The surface in question lies on a DUF4326 domain-containing protein, and the binder that covers it is a nanobody of 121 residues. Part of the surface is helical, where the target shows Y52, D55, K58 and A59. Beside these, a loop presents M64, L67 and G68. It is a mixed patch: greasy side chains sit next to charged ones, and the exposed backbone of the loop can take part in hydrogen bonds.

No binding experiment stands behind anything said here; every structure and every effect comes from computation. Residues are numbered sequentially along each chain.

Target sequence: MTKPVRLRLSRRAGFDLQAHSRQVNGLEAVNVARPGVWGNPFIVGKDGDRAYCVDLYKALLAGMIPLGKSVRHGELLAARLRVIAGIDRLRGKNLACWCALDGKPCHAEVLLDIANRPICEEVES

Starting nanobody, the first parent sequence: QVQLQESGGGLVQAGGSLRLSCAASGRTSSILEMGWFRQAPGKEREFVAAILWRYGTTNYADSVKGRFTISRDNAKNTVYLQMNSLKPEDTAVYYCAALVLLSPLGAAEYWGQGTQVTVSS

Modelled complex:
């Protein structure tokens, strides 16, 4: 079955994300860049470097608010809940952000992994 | 699993200093952040200070800025809280906390048992 992948957005004239996504592997795409429900609420340069902001995002989506960000508790909890409420809509879709395709940490890779976790047929068992 | 052990609490006069330590043991390689919280009798637990384990960035509660310093020794998996110019309102049980990324996906928050700091005249 076709594996969803991370895509890079482009500012070039005529760039069509859905056409690009279908050319890559036939799947639909979702833009997960900021602003929006899918964006990483931790800001590079304010909250840490890119790798650290991705690690904070992993912790947040796992249900934990970073200790030094406790004053933002309500904001971050709401951001997590919005992602959790919609994450199944990302299943089977390519995810696009501005990050280079260079193997460095990216919040879209976190979302890809969570959205496409192996299916378990144990609904309500 | 991560275990946290605080030390360094005690009784000190106002204007004095104490240094708290918190040693982490167990599966410490995925510690993301460590910090200190405190709870005075009859009050909610409040944030004091935290440090990003890999990057060293610190955060402080306004009530302790300029008086308290958080630091780390990554080789010993230990965080410190240097408390200077202590005031009676700093009296509390001080708790060490660690935020840990778990494999394959997940996170956990671990807490020490606390150490009493009492500031008197």
């Amino acid at each position: 079955m076709t594996k969803p992948v991370r895509l890079r957005l482009s500012r070039r004239a005529g760039f069509d994300l859905q056409a690009h996504s279908r050319q890559v592997n036939g799947l639909e795409a979702v833009n997960v860049a900021r602003p929006g429900v899918w964006g990483n609420p931790f800001i590079v340069g304010k909250d840490g470097d890119r790798a650290y902001c991705v690690d904070l995002y992993k912790a947040l989506l796992a249900g934990m608010i970073p200790l030094g960000k406790s004053v933002r508790h309500g904001e971050l909890l709401a951001a997590r809940l919005r992602v959790i409420a919609g994450i199944d809509r990302l299943r089977g879709k390519n995810l696009a952000c501005w990050c280079a395709l260079d193997g460095k940490p990216c919040h879209a890779e976190v979302l890809l992994d969570i959205a496409n976790r192996p299916i378990c047929e144990e609904v309500e068992s | 699993q991560v275990q946290l052990q605080e030390s360094g609490g005690g009784l000190v006069q106002a204007g004095g200093s104490l240094r708290l330590s918190c040693a982490a043991s167990g599966r410490t390689s995925s510690i993301l952040e460590m910090g200190w919280f405190r709870q005075a009798p009859g009050k909610e637990r409040e944030f004091v200070a935290a440090i990003l384990w890999r990057y060293g960035t610190t955060n402080y509660a306004d009530s302790v800025k300029g008086r308290f310093t958080i630091s780390r020794d990554n080789a010993k998996n230990t965080v410190y809280l240097q408390m200077n110019s202590l005031k009676p309102e700093d009296t509390a049980v001080y708790y060490c906390a660690a935020l840990v990324l778990l494999s394959p996906l997940g996170a956990a928050e671990y807490w020490g048992q606390g150490t009493q700091v009492t500031v008197s005249s």

In the starting model, the nanobody's CDR1 places L32 against the target's Y52 and D55, while E33 hydrogen-bonds to the backbone of L67 and G68. From CDR2, A50 meets L67, L52 and Y55 meet Y52, R54 forms a salt bridge with D55, and N59 lies against G68. CDR3 supplies A97, L99, L101, A107 and E109, which spread over D55, K58, A59, M64 and L67. Framework residues F37 and F47 touch L67 and G68. Each variant below is compared with the parent sequence of the moment, and an edit that improves the prediction becomes part of that parent.

Q: Residue A108 of the nanobody sits late in CDR3. Proline has a rigid ring and no backbone N-H to donate. What does the edit A108P do?

A: The modelled interface deteriorates sharply, so the parent sequence keeps A108. The alanine makes only slight contact with the target's M64, so little direct contact is at stake. With P108, however, the calculation no longer settles on a placement of the nanobody it can trust. A likely reason is that proline's rigidity does not suit the loop at this point.

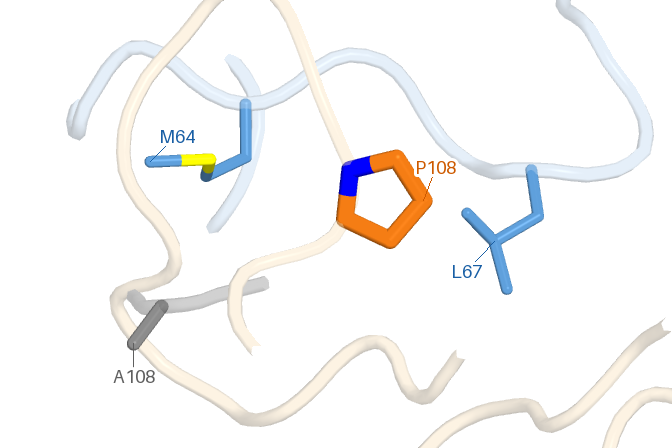
Close-up of A108P near target residues M64 and L67 (blue), with the old side chain in gray and the new one in orange, the variant laid onto the earlier design's pose. Only one of the repeated predictions is pictured each time, with dashes for its possible hydrogen bonds; a bond that most other predictions lack is treated as absent in the text.

Q: Y55 belongs to CDR2. The edit Y55W exchanges one aromatic side chain for a larger one. How does the variant compare?

A: It is predicted to be neutral, and the parent sequence stays unchanged. Y55 rests against the target's Y52, whereas W55 rests against D49 instead. One contact replaces another, and both residues offer a broad aromatic face, which may be why the balance hardly moves.

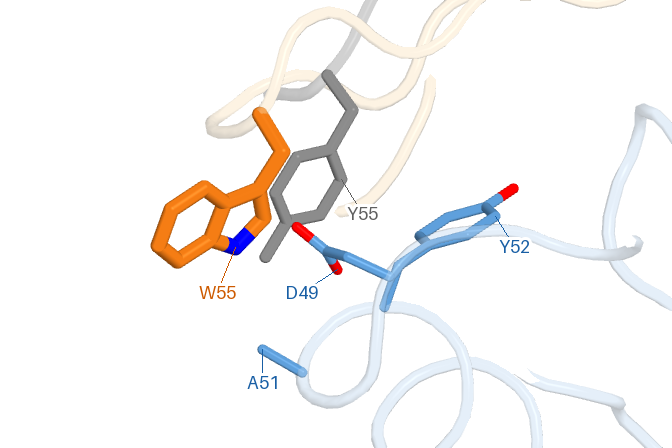
Close-up of Y55W, with target residues D49, A51 and Y52 drawn.

Q: E109 lies near the end of CDR3 and carries a negative charge. What follows from the edit E109Y, which brings in an uncharged aromatic ring with a hydroxyl group?

A: This edit is favored by the calculation, and Y109 enters the parent sequence. The glutamate already lies against the target's M64 and L67. The tyrosine keeps both contacts and adds a side-chain hydrogen bond to the backbone of I65. Elsewhere, the nanobody's N59 gains a hydrogen bond to the backbone of G68. Tyrosine probably suits this spot because its ring is at home beside greasy residues while its hydroxyl can still form a polar contact.

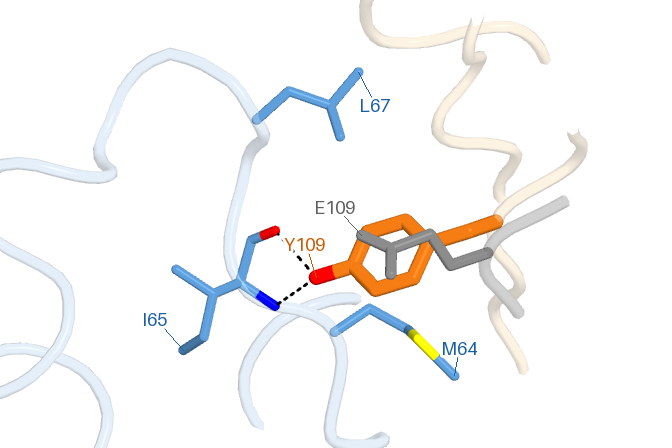
Close-up of E109Y, with target residues M64, I65 and L67 drawn.

Q: M34 is in CDR1. What happens with M34W, which puts a bulky aromatic ring in place of a slim, flexible side chain?

A: The modelled interaction gets weaker, and M34 is retained. Neither residue does much at the interface itself: methionine and tryptophan alike only graze the target's L67. The visible difference is at N59 of the nanobody, which loses its hydrogen bond to the backbone of G68. The larger side chain may disturb its surroundings without earning any new contact in return.

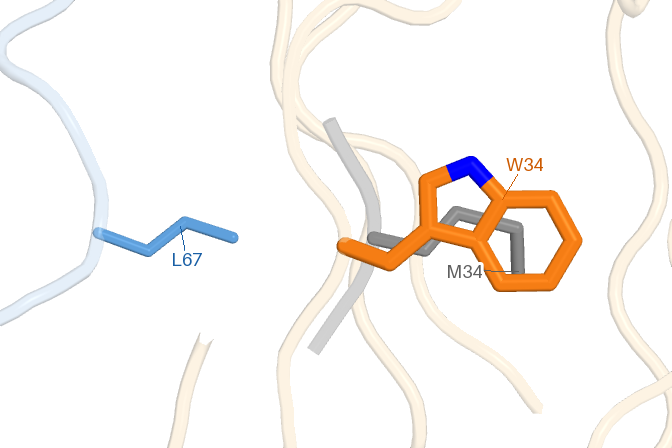
Close-up of M34W, with target residue L67 drawn.

Q: G35, also in CDR1, has no side chain at all. What is the effect of G35L, which adds a branched, greasy one?

A: The edit is predicted to be highly damaging, and the parent sequence still has G35. The glycine has no more than a light contact with the target's L67. Once leucine is there, the model offers no reliable arrangement of the two proteins. The simplest inference is that the position has little room for a side chain, however well leucine's greasy character might match L67.

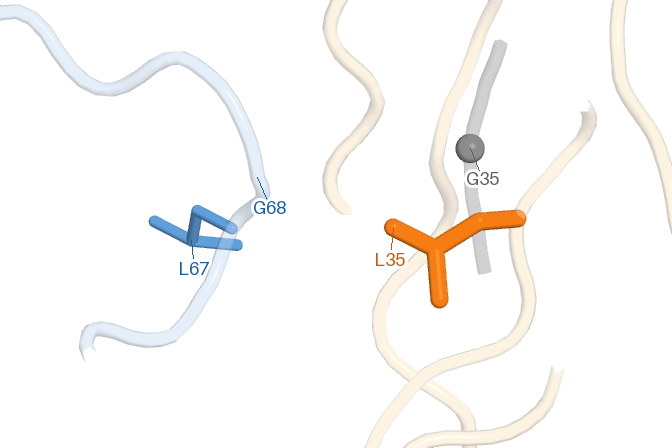
Close-up of G35L, with target residues L67 and G68 drawn.

Q: At the same glycine, what does G35F do, with a flat aromatic ring rather than a branched chain?

A: It is strongly disfavored by the calculation, and G35 remains. Again the starting point is a glycine just grazing L67 of the target, and again the predicted complex loses its dependable placement. Leucine and phenylalanine differ in shape but are both far bulkier than glycine, so size is the plausible common cause.

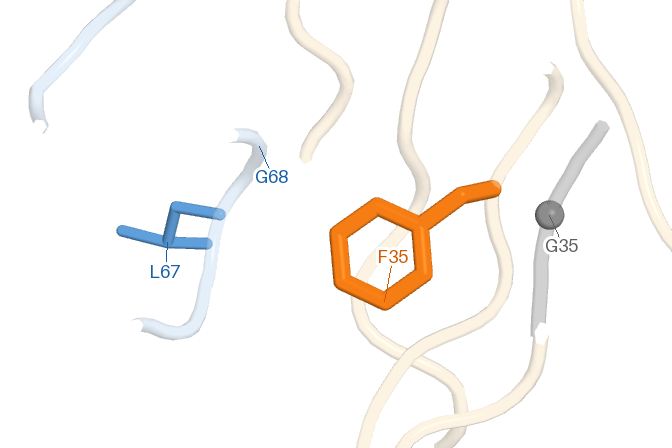
Close-up of G35F, with target residues L67 and G68 drawn.

Q: The parent sequence has Y109 near the end of CDR3. What does Y109L change, given that leucine is greasy but has neither a ring nor a hydroxyl?

A: The modelled interface deteriorates by a wide margin, and Y109 stays. The tyrosine touches the target's M64 and L67 and hydrogen-bonds through its side chain to the backbone of I65. Leucine cannot form that bond, and no trustworthy pose emerges for the variant. Greasiness alone seems not to be enough here, though the lost bond need not account for the whole collapse: glutamate lacked it too and still gave a usable model.

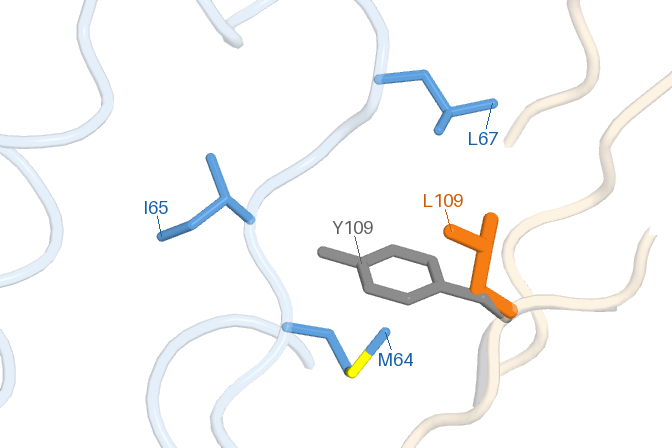
Close-up of Y109L, with target residues M64, I65 and L67 drawn.

Q: L105 sits in the middle of CDR3. How does the variant fare when L105F replaces this greasy side chain with a larger, aromatic one?

A: The edit is predicted to be tolerated, with no real gain or loss, so the parent sequence keeps L105. The leucine lies against I114 and R117 of the target. The phenylalanine holds on to both and reaches D113 as well. That extra neighbor is an acid, which a purely greasy ring has little means of rewarding, and this may be why the added contact counts for so little.

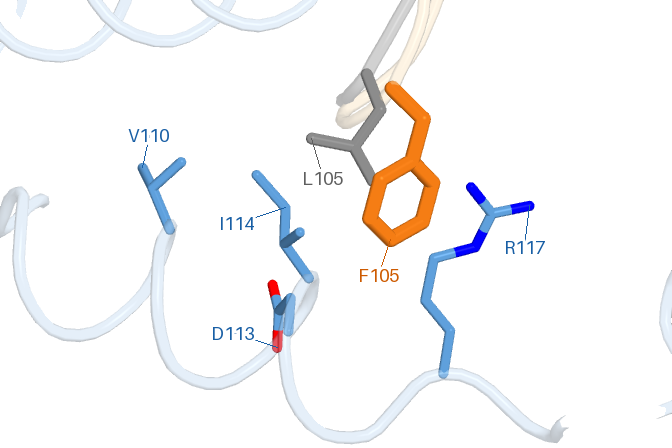
Close-up of L105F, with target residues V110, D113, I114 and R117 drawn.

Q: L99 is an earlier CDR3 residue. What does L99W do, keeping a largely greasy character but adding a great deal of bulk?

A: It is predicted to be severely deleterious, and L99 stays in place. In the parent model, the leucine nestles against the target's M64 and P66. With tryptophan, the calculation finds no placement worth relying on. Since both side chains are mostly greasy, the likelier problem is size: the leucine-sized space does not seem to take a double ring.

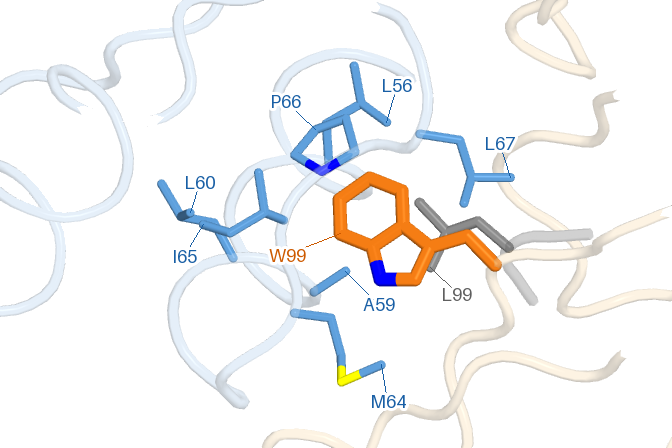
Close-up of L99W, with target residues L56, A59, L60, M64, I65, P66 and L67 drawn.

Q: R54, in CDR2, carries a positive charge. What comes of R54Y, which gives up that charge for an aromatic ring and a hydroxyl?

A: The modelled interaction gets stronger, and Y54 joins the parent sequence. Before the edit, R54 forms a salt bridge with the target's D49 and lies against Y52. Afterwards, Y54 hydrogen-bonds to D49 and touches G48, D49 and Y52. The nanobody's Y55 also gains contact with K46, while L52 loses some of its hold on Y52. A plausible reading is that tyrosine keeps a polar link to the acid while offering a broader face to its neighbors, which makes up for the missing charge.

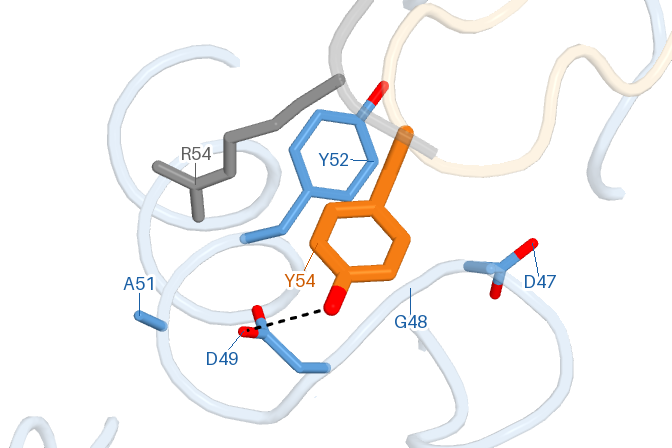
Close-up of R54Y, with target residues D47, G48, D49, A51 and Y52 drawn.

Q: Next to it in CDR2 is Y55. What does Y55T do, leaving a hydroxyl but removing the aromatic ring?

A: The modelled interface deteriorates, so Y55 is kept. The tyrosine spreads over the target's G45, K46, D47 and G48; the threonine has only faint contact with D49 and Y52. Other contacts shift too. L32 lets go of L56, A50 of L67, and the backbone of W53 no longer hydrogen-bonds to Y52, although L52 regains contact with Y52. Threonine is probably too small to cover this stretch of loop, and its hydroxyl does not compensate.

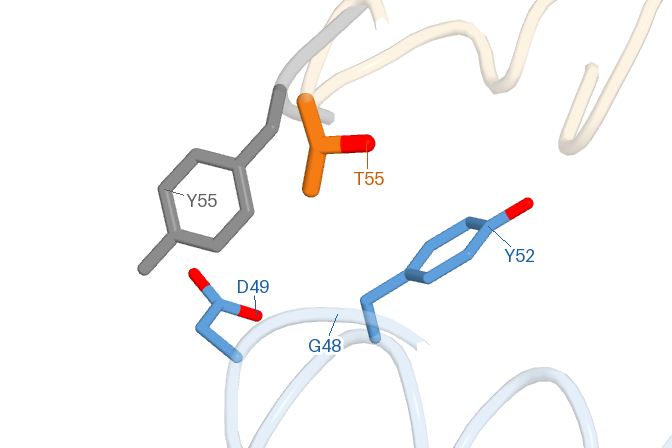
Close-up of Y55T, with target residues G48, D49 and Y52 drawn and the old binder laid onto the new pose.

Q: L32 is a CDR1 residue. How does L32F, a change from a branched greasy side chain to an aromatic one, affect the prediction?

A: The edit is heavily disfavored by the calculation, and the parent sequence retains L32. This leucine touches the target's Y52, D55 and L56, and its backbone also hydrogen-bonds to Y52. The phenylalanine variant yields no pose that can be trusted. Its side chain is greasy too, so lost greasiness is not the explanation; the ring's larger size may be what the site cannot accept.

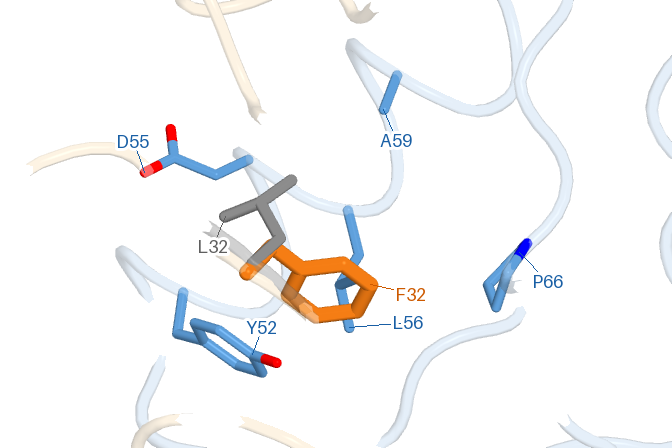
Close-up of L32F, with target residues Y52, D55, L56, A59 and P66 drawn and the variant laid onto the earlier design's pose.

Q: A107 is a small residue late in CDR3. What is the result of A107V, which adds only two carbons?

A: It is predicted to be very damaging, and A107 stays. The alanine fits against A59 and M64 of the target. Even valine's modest extra bulk leaves the model without a dependable placement. This suggests a tight spot, where one small side chain meets another.

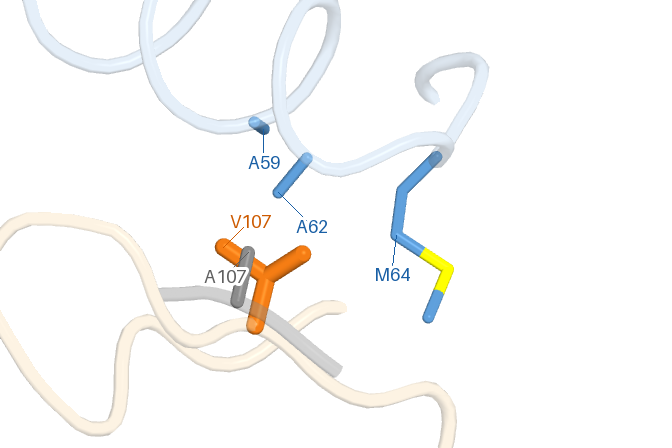
Close-up of A107V, with target residues A59, A62 and M64 drawn.

Q: What does A107Q do at that same position, with a longer side chain that is polar but uncharged?

A: The modelled interaction gets much weaker, and the parent sequence still carries A107. Here too, the alanine's contacts with the target's A59 and M64 are the starting point, and here too the prediction fails to converge on a believable complex. A greasy branched side chain and a polar, flexible one share the same fate, so added size is the likelier obstacle, with glutamine's polarity a possible further burden.

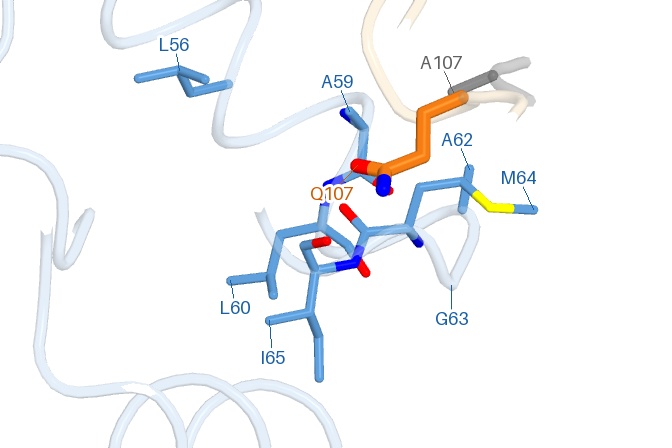
Close-up of A107Q, with target residues L56, A59, L60, A62, G63, M64 and I65 drawn and the variant laid onto the earlier design's pose.

Q: P104 lies in the middle of CDR3. What does P104I bring, trading a rigid ring for a more flexible, greasy side chain?

A: The edit is predicted to be deleterious, and P104 is kept. The proline makes only marginal contact with the target's K58. The isoleucine brushes K58, D113 and R117, so it meets slightly more of the target, not less. The contacts therefore do not explain the loss. One possibility is that the loop benefits from proline's stiffness.

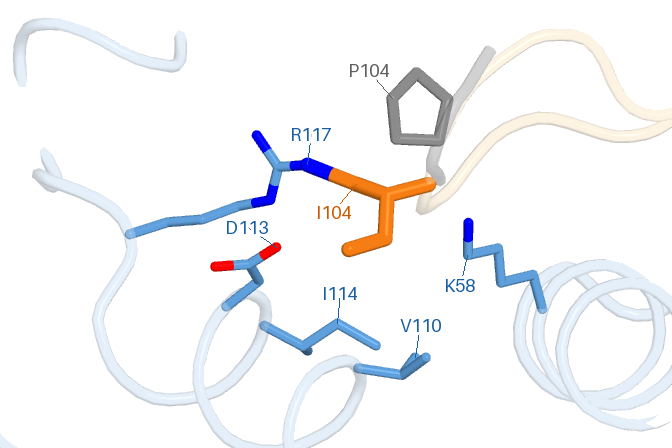
Close-up of P104I, with target residues K58, V110, D113, I114 and R117 drawn.

Q: Back in CDR2, what does Y55L do, replacing the aromatic ring and its hydroxyl with a compact greasy side chain?

A: It is disfavored by the calculation, and Y55 remains in the parent sequence. While the tyrosine lies across the target's G45, K46, D47 and G48, the leucine has just a slight touch on D47 and G48. The backbone hydrogen bond from W53 to Y52 disappears, as does the contact between Y54 and G48. Leucine is probably a poor match for a loop with charged residues and glycines, where a wide aromatic side chain can cover more.

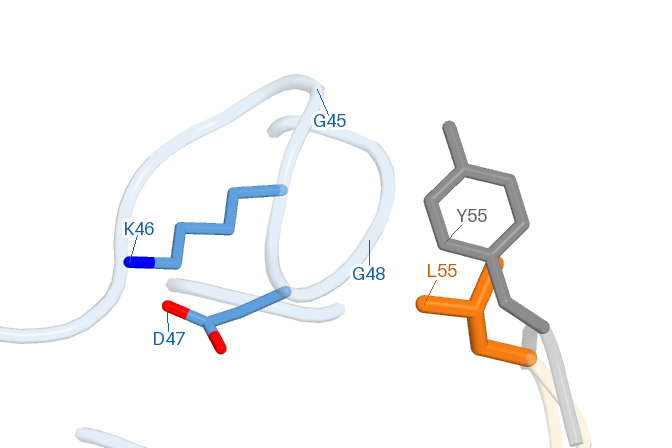
Close-up of Y55L, with target residues G45, K46, D47 and G48 drawn.

Q: L52 is another CDR2 residue. What is the effect of L52M, which swaps a branched greasy side chain for a longer, more flexible one?

A: The edit is predicted to be advantageous, and M52 becomes part of the parent sequence. The leucine only skims the target's Y52 and L56. The methionine settles firmly against both and also reaches P66 and K69. Its length and flexibility probably let it follow this uneven, mostly greasy surface better than the shorter leucine does.

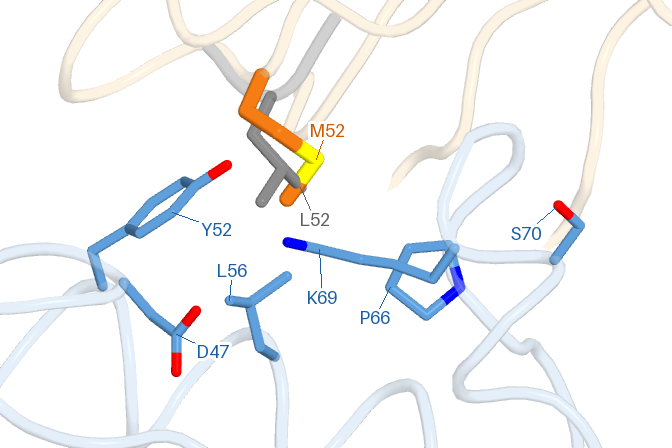
Close-up of L52M, with target residues D47, Y52, L56, P66, K69 and S70 drawn.

Q: In CDR1, what does L32Y do, putting an aromatic ring with a hydroxyl where the leucine is?

A: The modelled interface deteriorates drastically, and L32 is retained. The leucine's contacts with the target's Y52, D55 and L56, along with its backbone hydrogen bond to Y52, belong to a well-defined model; with tyrosine, that definition is gone. Phenylalanine met the same end without a hydroxyl, so the size of the ring is the more economical explanation for both.

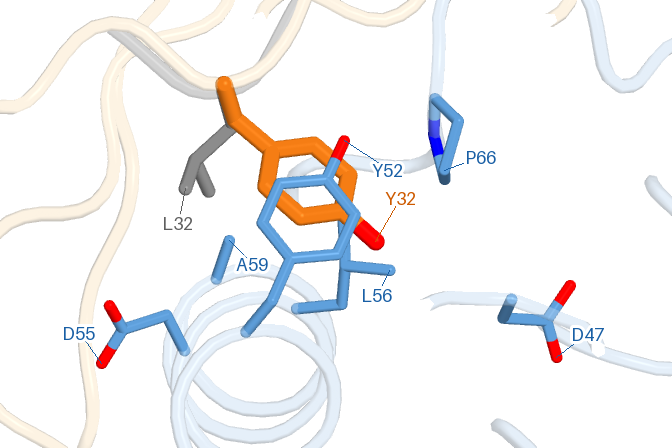
Close-up of L32Y, with target residues D47, Y52, D55, L56, A59 and P66 drawn and the variant laid onto the earlier design's pose.

Q: Which sequence is the best of all by prediction?

A: It is the parent sequence as it now stands: the starting nanobody with L52M, R54Y and E109Y. The calculation strongly favors it over the starting design, and its modelled interface is well defined.

Best nanobody sequence: QVQLQESGGGLVQAGGSLRLSCAASGRTSSILEMGWFRQAPGKEREFVAAIMWYYGTTNYADSVKGRFTISRDNAKNTVYLQMNSLKPEDTAVYYCAALVLLSPLGAAYYWGQGTQVTVSS

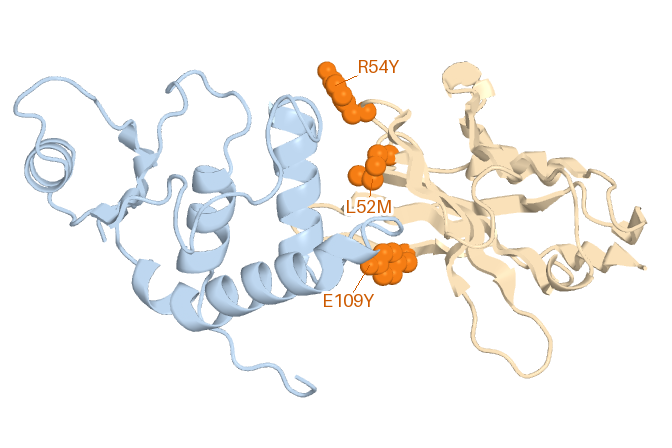
The whole final complex, with the target in pale blue, the nanobody in pale orange and the side chains that differ from the start shown as orange spheres.

Q: What, then, does this target want from a binder?

A: The predictions favor a binder that puts aromatic side chains with a hydroxyl on the polar edges of the site and snugly sized greasy ones at its center. At position 109, tyrosine serves best of the three residues tried, touching M64, I65 and L67 and hydrogen-bonding to the backbone of I65. At position 54, tyrosine does better than arginine beside G48, D49 and Y52, so a polar link to D49 matters more here than a full positive charge. Position 55 calls for a broad aromatic residue over the loop from G45 to G48. Threonine and leucine both lose ground there, while tryptophan came out even with tyrosine, though it was tried before Y54 and Y109 were in place.

Position 52 favors a long, flexible greasy side chain, and methionine reaches Y52, L56, P66 and K69. Leucine is the better choice at 32, against Y52, D55 and L56, and at 99, against M64; the larger aromatic residues tried at each appear too big. Position 105 is more forgiving, accepting leucine or phenylalanine beside I114 and R117. E33 and N59 also contribute side-chain hydrogen bonds to the loop backbone at L67 and G68, although neither was varied, so their importance is untested.

What the predictions advise against is bulk in the tight places. A107 should stay small against A59 and M64, and G35 should stay bare. M34 is better left alone than enlarged to tryptophan. In CDR3, proline is best kept at 104 and kept out of 108, even though neither position touches the target much: a loop's own shape may matter as much as its contacts.